The target is a DUF5615 domain-containing protein from Candidatus Pacearchaeota: MKFIADENIAVSVVRFLKERGHDVKDVKEESLFGSSDKKIFGIAQKENRIVLTHDKDFLGIVKNNQSDFEGIILIRCKNQSPKNAINSLEKIFEHKIIQKIKNSIFILSEDEVTIIKK

The starting design was a 70-residue minibinder: NEESEESREILRLIIEFLKKLLPFLFDVEEVEHFPLSESEELSAEALLEMIETLLEIVIVAIEEELEEAQ

Backbone model:
Amino acid sequence: MKFIADENIAVSVVRFLKERGHDVKDVKEESLFGSSDKKIFGIAQKENRIVLTHDKDFLGIVKNNQSDFEGIILIRCKNQSPKNAINSLEKIFEHKIIQKIKNSIFILSEDEVTIIKK
Amino acid sequence: NEESEESREILRLIIEFLKKLLPFLFDVEEVEHFPLSESEELSAEALLEMIETLLEIVIVAIEEELEEAQ
């Protein structure tokens, strides 16, 4: 799958996805550091990438969006723990829950995922 | 204990109410929950986190409506 990780996503989370064979654009490694959430979402739509973020402001962007998008994973694990984020991501991949991602927001915690289908 | 179970039941009722409300406020087709723990029953802490999540979505929806009214 293809992802774009905003600047607050830990390097270890990005590495986890790359090691599983995913195509990950990391905002920290691109000339995109400090970009607005709207700009990141625009790149994600253009390049067919799932947004990976900790920033709830993407909820407002999606509410106002009228075009197709690949999806958003909003990580809300306690203390922004990369290990907990990786464990939760593994679970949504293993159970084929990730197949519901297109045009949806996944709000991902240690114990549950909330899926908002637009 | 009895108080802990009553609290969890109240939290579940609040969650169900928010899940029914959200499609009207956020203009979404569907809201689903999937447990990721091996426990079949969520702790009170997990239920509170779900409520916080749903409330943030509601707040975002309301804030966006207020901005459009300007």
């Amino acid at each position: 799958m293809k992802f774009i990780a905003d600047e607050n996503i830990a390097v270890s989370v990005v590495r986890f996805l790359k090691e599983r064979g995913h195509d990950v654009k990391d905002v920290k490694e691109e000339s995109l550091f400090g970009s607005s959430d709207k700009k990141i979402f625009g790149i994600a739509q253009k390049e067919n990438r799932i947004v990976l973020t900790h920033d709830k402001d993407f909820l407002g962007i999606v509410k106002n969006n009228q075009s197709d998008f690949e999806g958003i994973i909003l990580i809300r694990c306690k203390n922004q723990s990369p290990k907990n984020a990786i464990n939760s991501l593994e679970k949504i991949f293993e159970h084929k829950i990730i197949q519901k991602i297109k045009n949806s927001i996944f709000i991902l915690s240690e114990d549950e995922v909330t899926i908002i289908k637009k | 204990n009895e108080e802990s179970e009553e609290s969890r039941e109240i939290l579940r009722l609040i969650i169900e109410f928010l899940k029914k409300l959200l499609p009207f406020l956020f203009d979404v087709e569907e809201v689903e929950h999937f447990p990721l723990s091996e426990s079949e029953e969520l702790s009170a802490e997990a239920l509170l986190e779900m409520i916080e999540t749903l409330l943030e979505i509601v707040i975002v929806a309301i804030e966006e409506e207020l901005e459009e009214a300007q």

The binder's strand paired with the target strand running from Val113 to Lys117. Its two helices covered a hydrophobic patch formed by target Leu59, Ile107 and Ile116, with Lys63 and Arg76 nearby. Nothing was measured in a laboratory: all structures and outcomes were computed.

## Trial 1: positions 29 and 34

Aspartate in place of Glu29 and tryptophan in place of Phe34 were evaluated together, and the predicted effect on binding was neutral. Both strand residues kept their backbone hydrogen bonds. Tryptophan met the same target residues as phenylalanine (Ile97, Lys100 and Ile115), so its larger ring found no new partner. The starting design remained the running best.

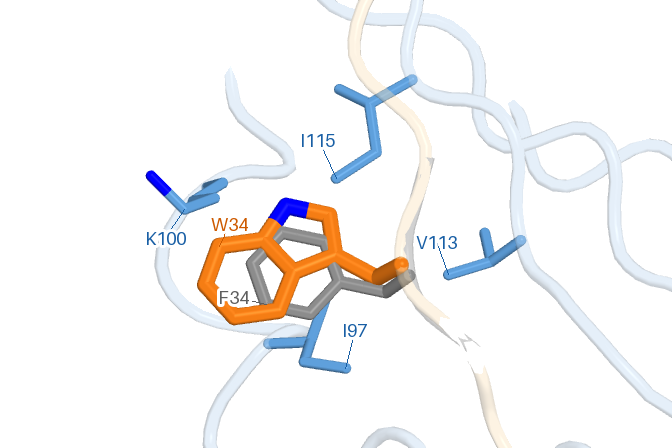
Tryptophan in place of Phe34 near target Ile97, Lys100, Val113 and Ile115, with the old side chain gray, the new one orange and the target blue. Only one of the repeated predictions is pictured each time, with dashes for its possible hydrogen bonds; the text follows the consensus of the predictions, so the two can differ.

## Trial 2: position 60

Next came tryptophan in place of Val60, which left predicted binding about the same. On the second helix, valine had touched only target Leu59, while tryptophan also reached Gly60 and Lys63. The extra coverage brought no evident benefit, and the mutation was dropped.

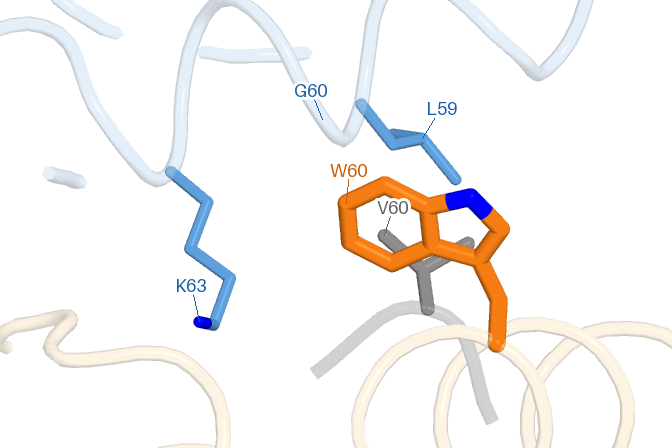
Tryptophan in place of Val60, with target Leu59, Gly60 and Lys63.

## Trial 3: positions 57 and 60

Introducing phenylalanine in place of Ile57 and leucine in place of Val60 left predicted affinity essentially unchanged. Phe57 retained target Ile107 and Ile116 and added Leu59, which Leu60 also touched. Binder Phe26 lost Leu59, however, so the larger side chains may simply have redistributed the packing. Neither was kept.

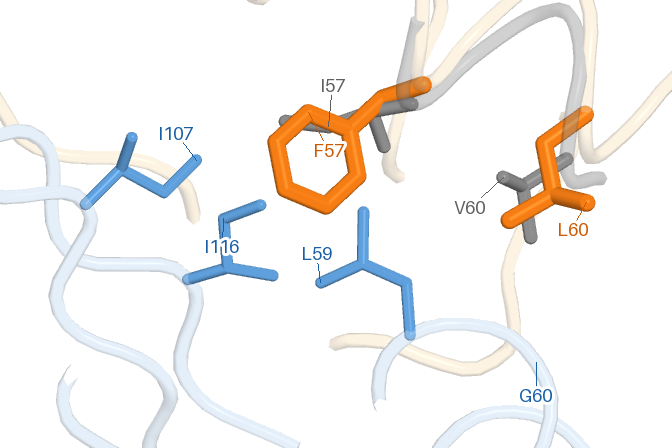
Phenylalanine in place of Ile57 and leucine in place of Val60, with target Leu59, Gly60, Ile107 and Ile116.

## Trial 4: position 52

For arginine in place of Glu52, the predicted verdict was neutral. The charge reversal removed a salt bridge to target Arg76, and binder Thr53 lost its hydrogen bond to the same residue. Either these links mattered little or new packing by binder Val28 and Ile57 compensated. Glu52 stayed.

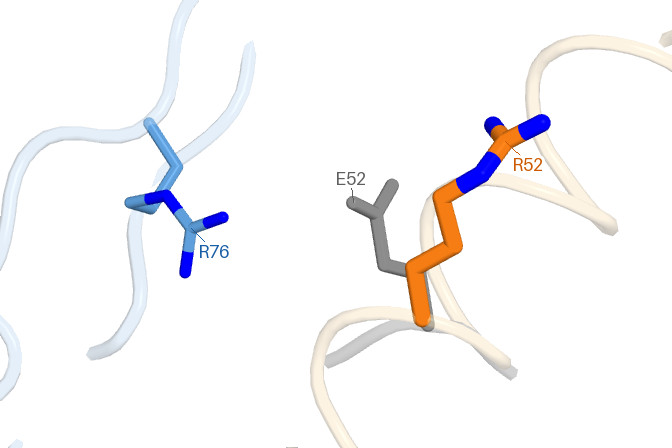
Arginine in place of Glu52, with target Arg76.

## Trial 5: positions 26 and 33

Methionine in place of Phe26 and tyrosine in place of His33 were evaluated together, and the predicted call was favorable. Met26, on the first helix, kept target Leu59 and Lys63 but gave up Ile116. Tyr33 only grazed the target strand, where histidine had hydrogen-bonded to Thr114.

Binder Asp27 and Val28 now engaged target Lys118, with Asp27 forming a salt bridge and a backbone hydrogen bond, while binder Glu32 lost its salt bridge to Lys100. The gain may have come from the loop settling against Lys118, but neither mutation could be credited alone. This became the running best.

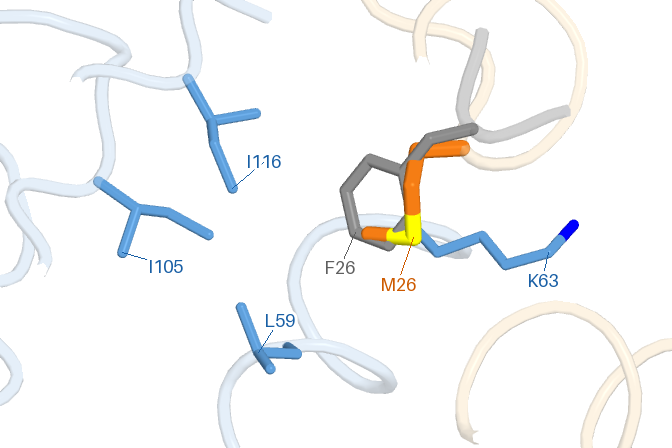
Methionine in place of Phe26, with target Leu59, Lys63, Ile105 and Ile116.

## Trial 6: position 32

Next was aspartate in place of Glu32, which helped predicted binding. This strand residue kept its charge and its backbone hydrogen bond to target Ile115. Binder Phe34 lost target Lys100 and binder Ile57 lost target Leu59, so the contacts did not explain the gain. Asp32 was carried forward.

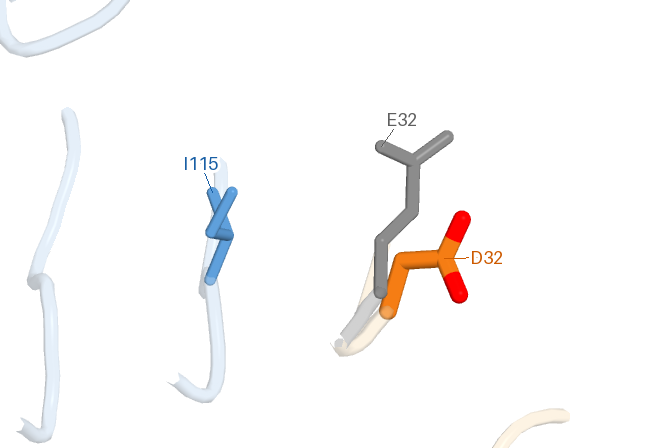
Aspartate in place of Glu32, with target Ile115.

## Trial 7: positions 36 and 57

Introducing proline in place of Leu36 and alanine in place of Ile57 decreased predicted affinity. From its loop, Leu36 had packed against target Lys91, Ile92, Asp111, Glu112 and Val113 and made a backbone hydrogen bond to Asp111. Proline, which has no backbone NH to donate, held no lasting contact. Ala57 also lost target Ile107 and Ile116. Either loss could have contributed, and both mutations were discarded.

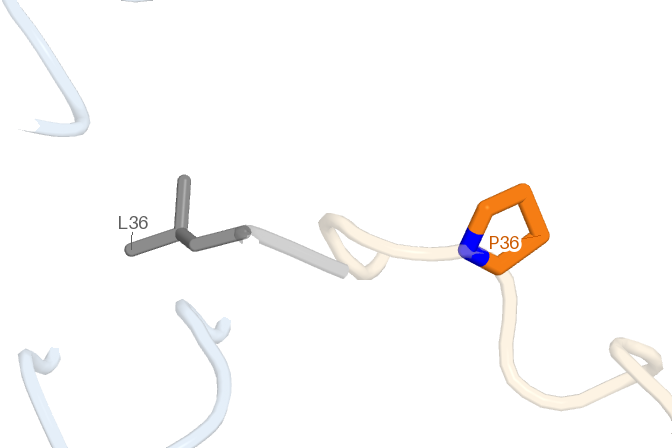
Proline in place of Leu36, with the old binder laid onto the new pose and no target residue near enough to draw.

## Trial 8: position 30

With serine in place of Glu30, the predicted verdict was neutral. Both residues held target Lys117 through the backbone, which suggested that the glutamate's charge was dispensable. The running best was unchanged.

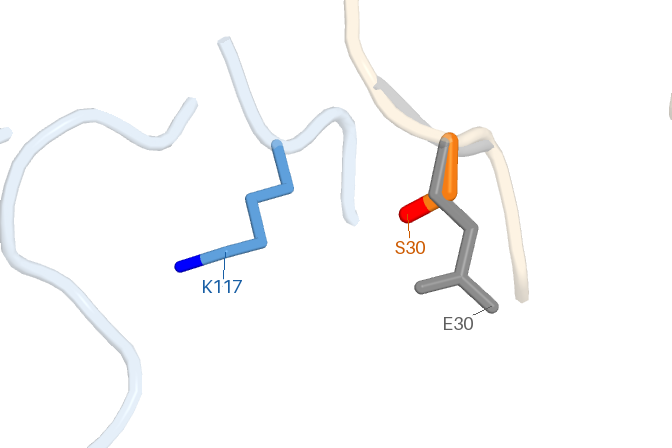
Serine in place of Glu30, with target Lys117.

## Trial 9: position 30

Phenylalanine in place of Glu30 was evaluated, and the predicted call was neutral. The ring packed against target Lys117 while the backbone bond persisted. With acidic, small and aromatic residues faring alike, the main chain seemed to be what counted here. Glu30 stayed.

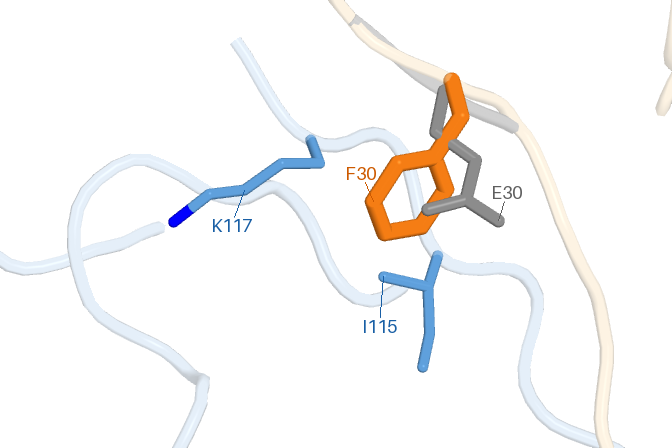
Phenylalanine in place of Glu30, with target Ile115 and Lys117.

## Trial 10: position 68

Then came isoleucine in place of Glu68, which made no real difference to predicted binding. Near the end of the second helix, glutamate had only brushed target Asn64, and isoleucine found no stable partner. It was not kept.

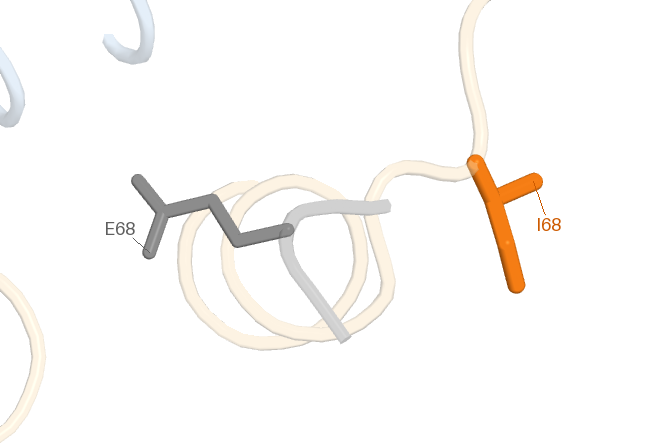
Isoleucine in place of Glu68, with the old binder laid onto the new pose and no target residue near enough to draw.

## Trial 11: positions 56 and 57

Introducing tyrosine in place of Glu56 and leucine in place of Ile57 lowered predicted affinity. Tyr56 traded a salt bridge with target Arg76 for packing against target Lys56 and Leu59. Leu57 kept target Ile107 and Ile116 and added Leu59. Meanwhile, binder Met26 lost Leu59, and binder Leu25 lost its backbone hydrogen bond to target Lys63. The missing salt bridge or crowding around Leu59 could have been responsible. Both mutations were dropped.

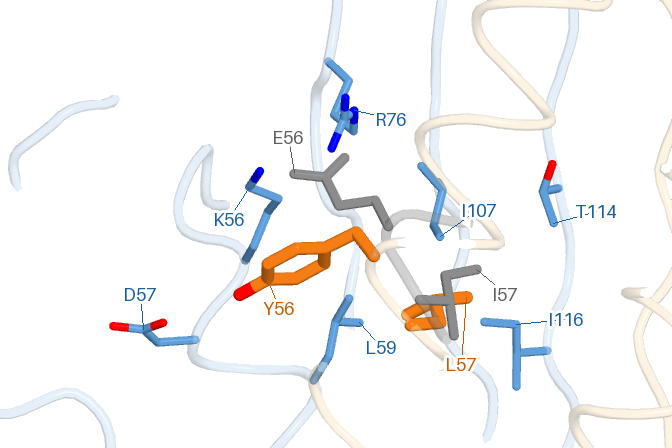
Tyrosine in place of Glu56 and leucine in place of Ile57, with target residues including Lys56, Leu59, Arg76, Ile107 and Ile116.

## Trial 12: position 34

For isoleucine in place of Phe34, the predicted verdict was favorable. In the running best, phenylalanine packed only against target Ile97. Isoleucine also reached Lys100 and Ile115 and kept the backbone bond to Val113. Phenylalanine and tryptophan had made those same contacts in earlier designs, so the advantage may have lain in isoleucine's compact, beta-branched shape, which suits a strand. This became the running best.

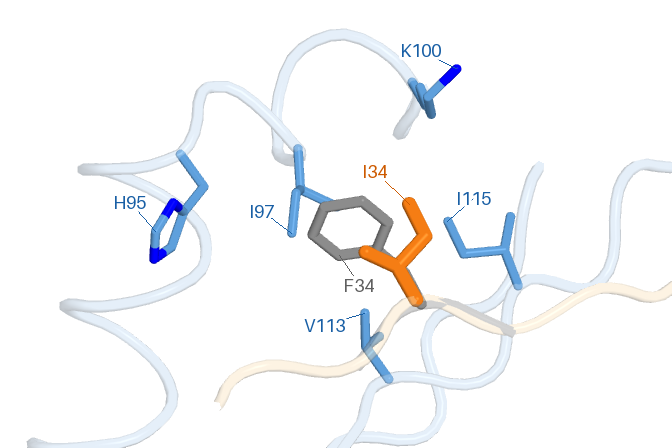
Isoleucine in place of Phe34, with target His95, Ile97, Lys100, Val113 and Ile115.

## Trial 13: position 31

Methionine in place of Val31 was evaluated, and the predicted call was strongly unfavorable. Methionine kept target Ile116 and added Thr114. However, binder Glu29 lost its packing and salt bridge with target Lys117, and binder Leu25 lost its bond to target Lys63. The longer, unbranched side chain may have unsettled the strand and the neighboring helix. Val31 stayed.

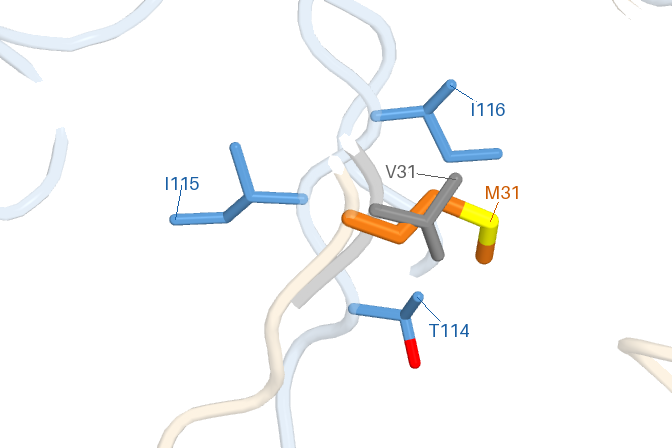
Methionine in place of Val31, with target Thr114, Ile115 and Ile116.

## Trial 14: position 57

Next came alanine in place of Ile57, this time alone, and predicted binding was about the same. Alanine lost target Ile107 and only grazed Leu59. This tolerance pointed to Pro36 as the likelier cause of the decline in trial 7, although the background had since changed. Ile57 was retained.

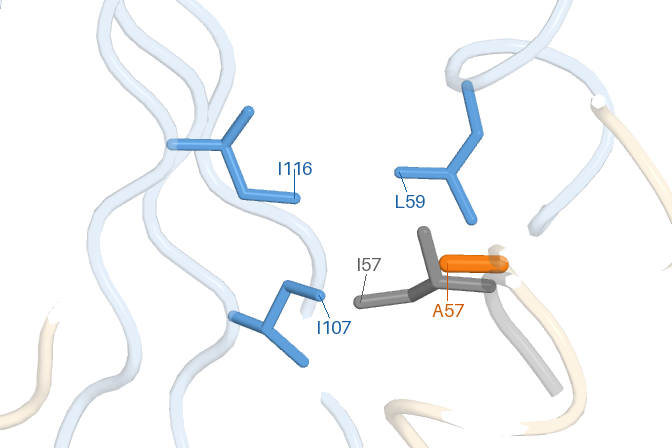
Alanine in place of Ile57, with target Leu59, Ile107 and Ile116.

## Trial 15: position 33

Introducing isoleucine in place of Tyr33 left predicted affinity roughly unchanged. Isoleucine packed against target Glu112 and Thr114, which tyrosine had only skimmed, but neighboring binder Ile34 lost target Ile97. The changes may have offset each other, and Tyr33 stayed.

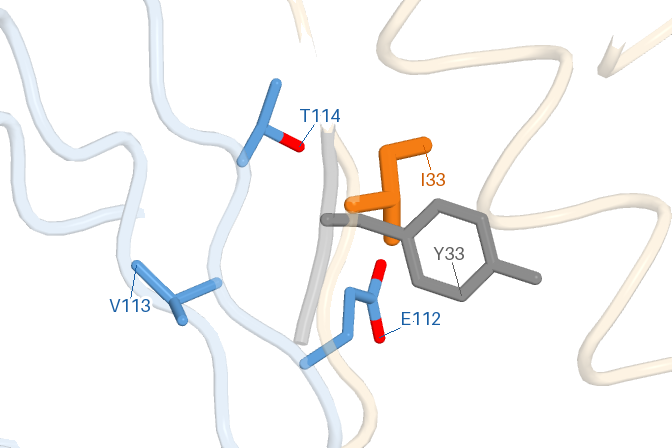
Isoleucine in place of Tyr33, with target Glu112, Val113 and Thr114.

## Trial 16: positions 32 and 57

For glutamate in place of Asp32 together with alanine in place of Ile57, the predicted verdict was strongly unfavorable. Glu32 gained a salt bridge to target Lys100 and packing against Ile115, while Ala57 again lost Ile107. Binder Glu29 lost its salt bridge to target Lys117, and binder Leu25 its bond to target Lys63. Since Ala57 alone had been neutral, the cost probably came from Glu32 or from the combination, consistent with trial 6. Neither was kept.

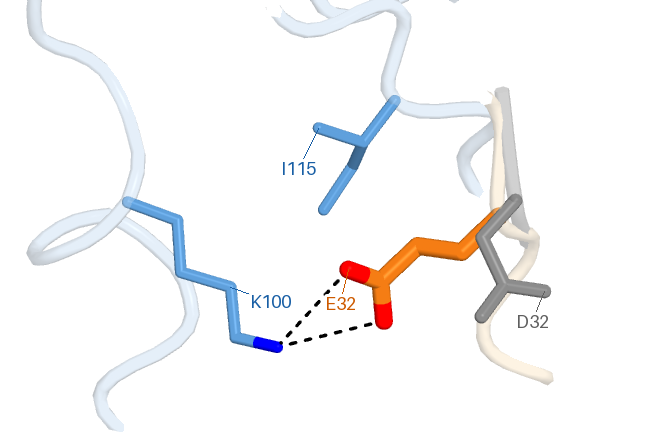
Glutamate in place of Asp32, with target Lys100 and Ile115.

## What the target wants

The best design came from trial 12. It carried Met26, Asp32, Tyr33 and Ile34 and was predicted to bind far better than the starting design: NEESEESREILRLIIEFLKKLLPFLMDVEEVDYIPLSESEELSAEALLEMIETLLEIVIVAIEEELEEAQ

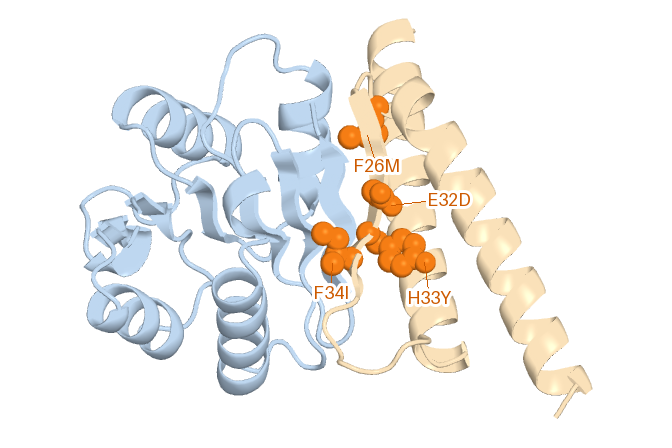
The final complex, with the target pale blue, the binder pale orange and the side chains that differ from the start as orange spheres.

The predictions favor a binder strand that pairs through positions 29, 30, 32 and 34 with target Lys117, Ile115 and Val113. They prefer compact side chains along it: valine at 31 against target Ile116, aspartate at 32, and isoleucine at 34 against target Ile97, Lys100 and Ile115. Just beyond the strand, they favor keeping Leu36 against the target's Asp111 loop.

The best model also placed binder Met26 and Val60 on target Leu59, and acidic binder residues opposite basic target ones: Asp27 with Lys118, Glu29 with Lys117, Glu45 and Glu49 with Lys78, Glu56 with Arg76, and Glu65 with Lys63. Most of these salt bridges were never tested directly. Binder positions 30, 33, 52, 57, 60 and 68 each tolerated a substitution.

The predictions argue against methionine at 31 and, less directly, against glutamate at 32, proline at 36, and Tyr56 combined with Leu57. Both large declines coincided with losing the links from binder Leu25 to target Lys63 and from binder Glu29 to target Lys117. Preserving those appeared more useful than adding contacts with a larger side chain.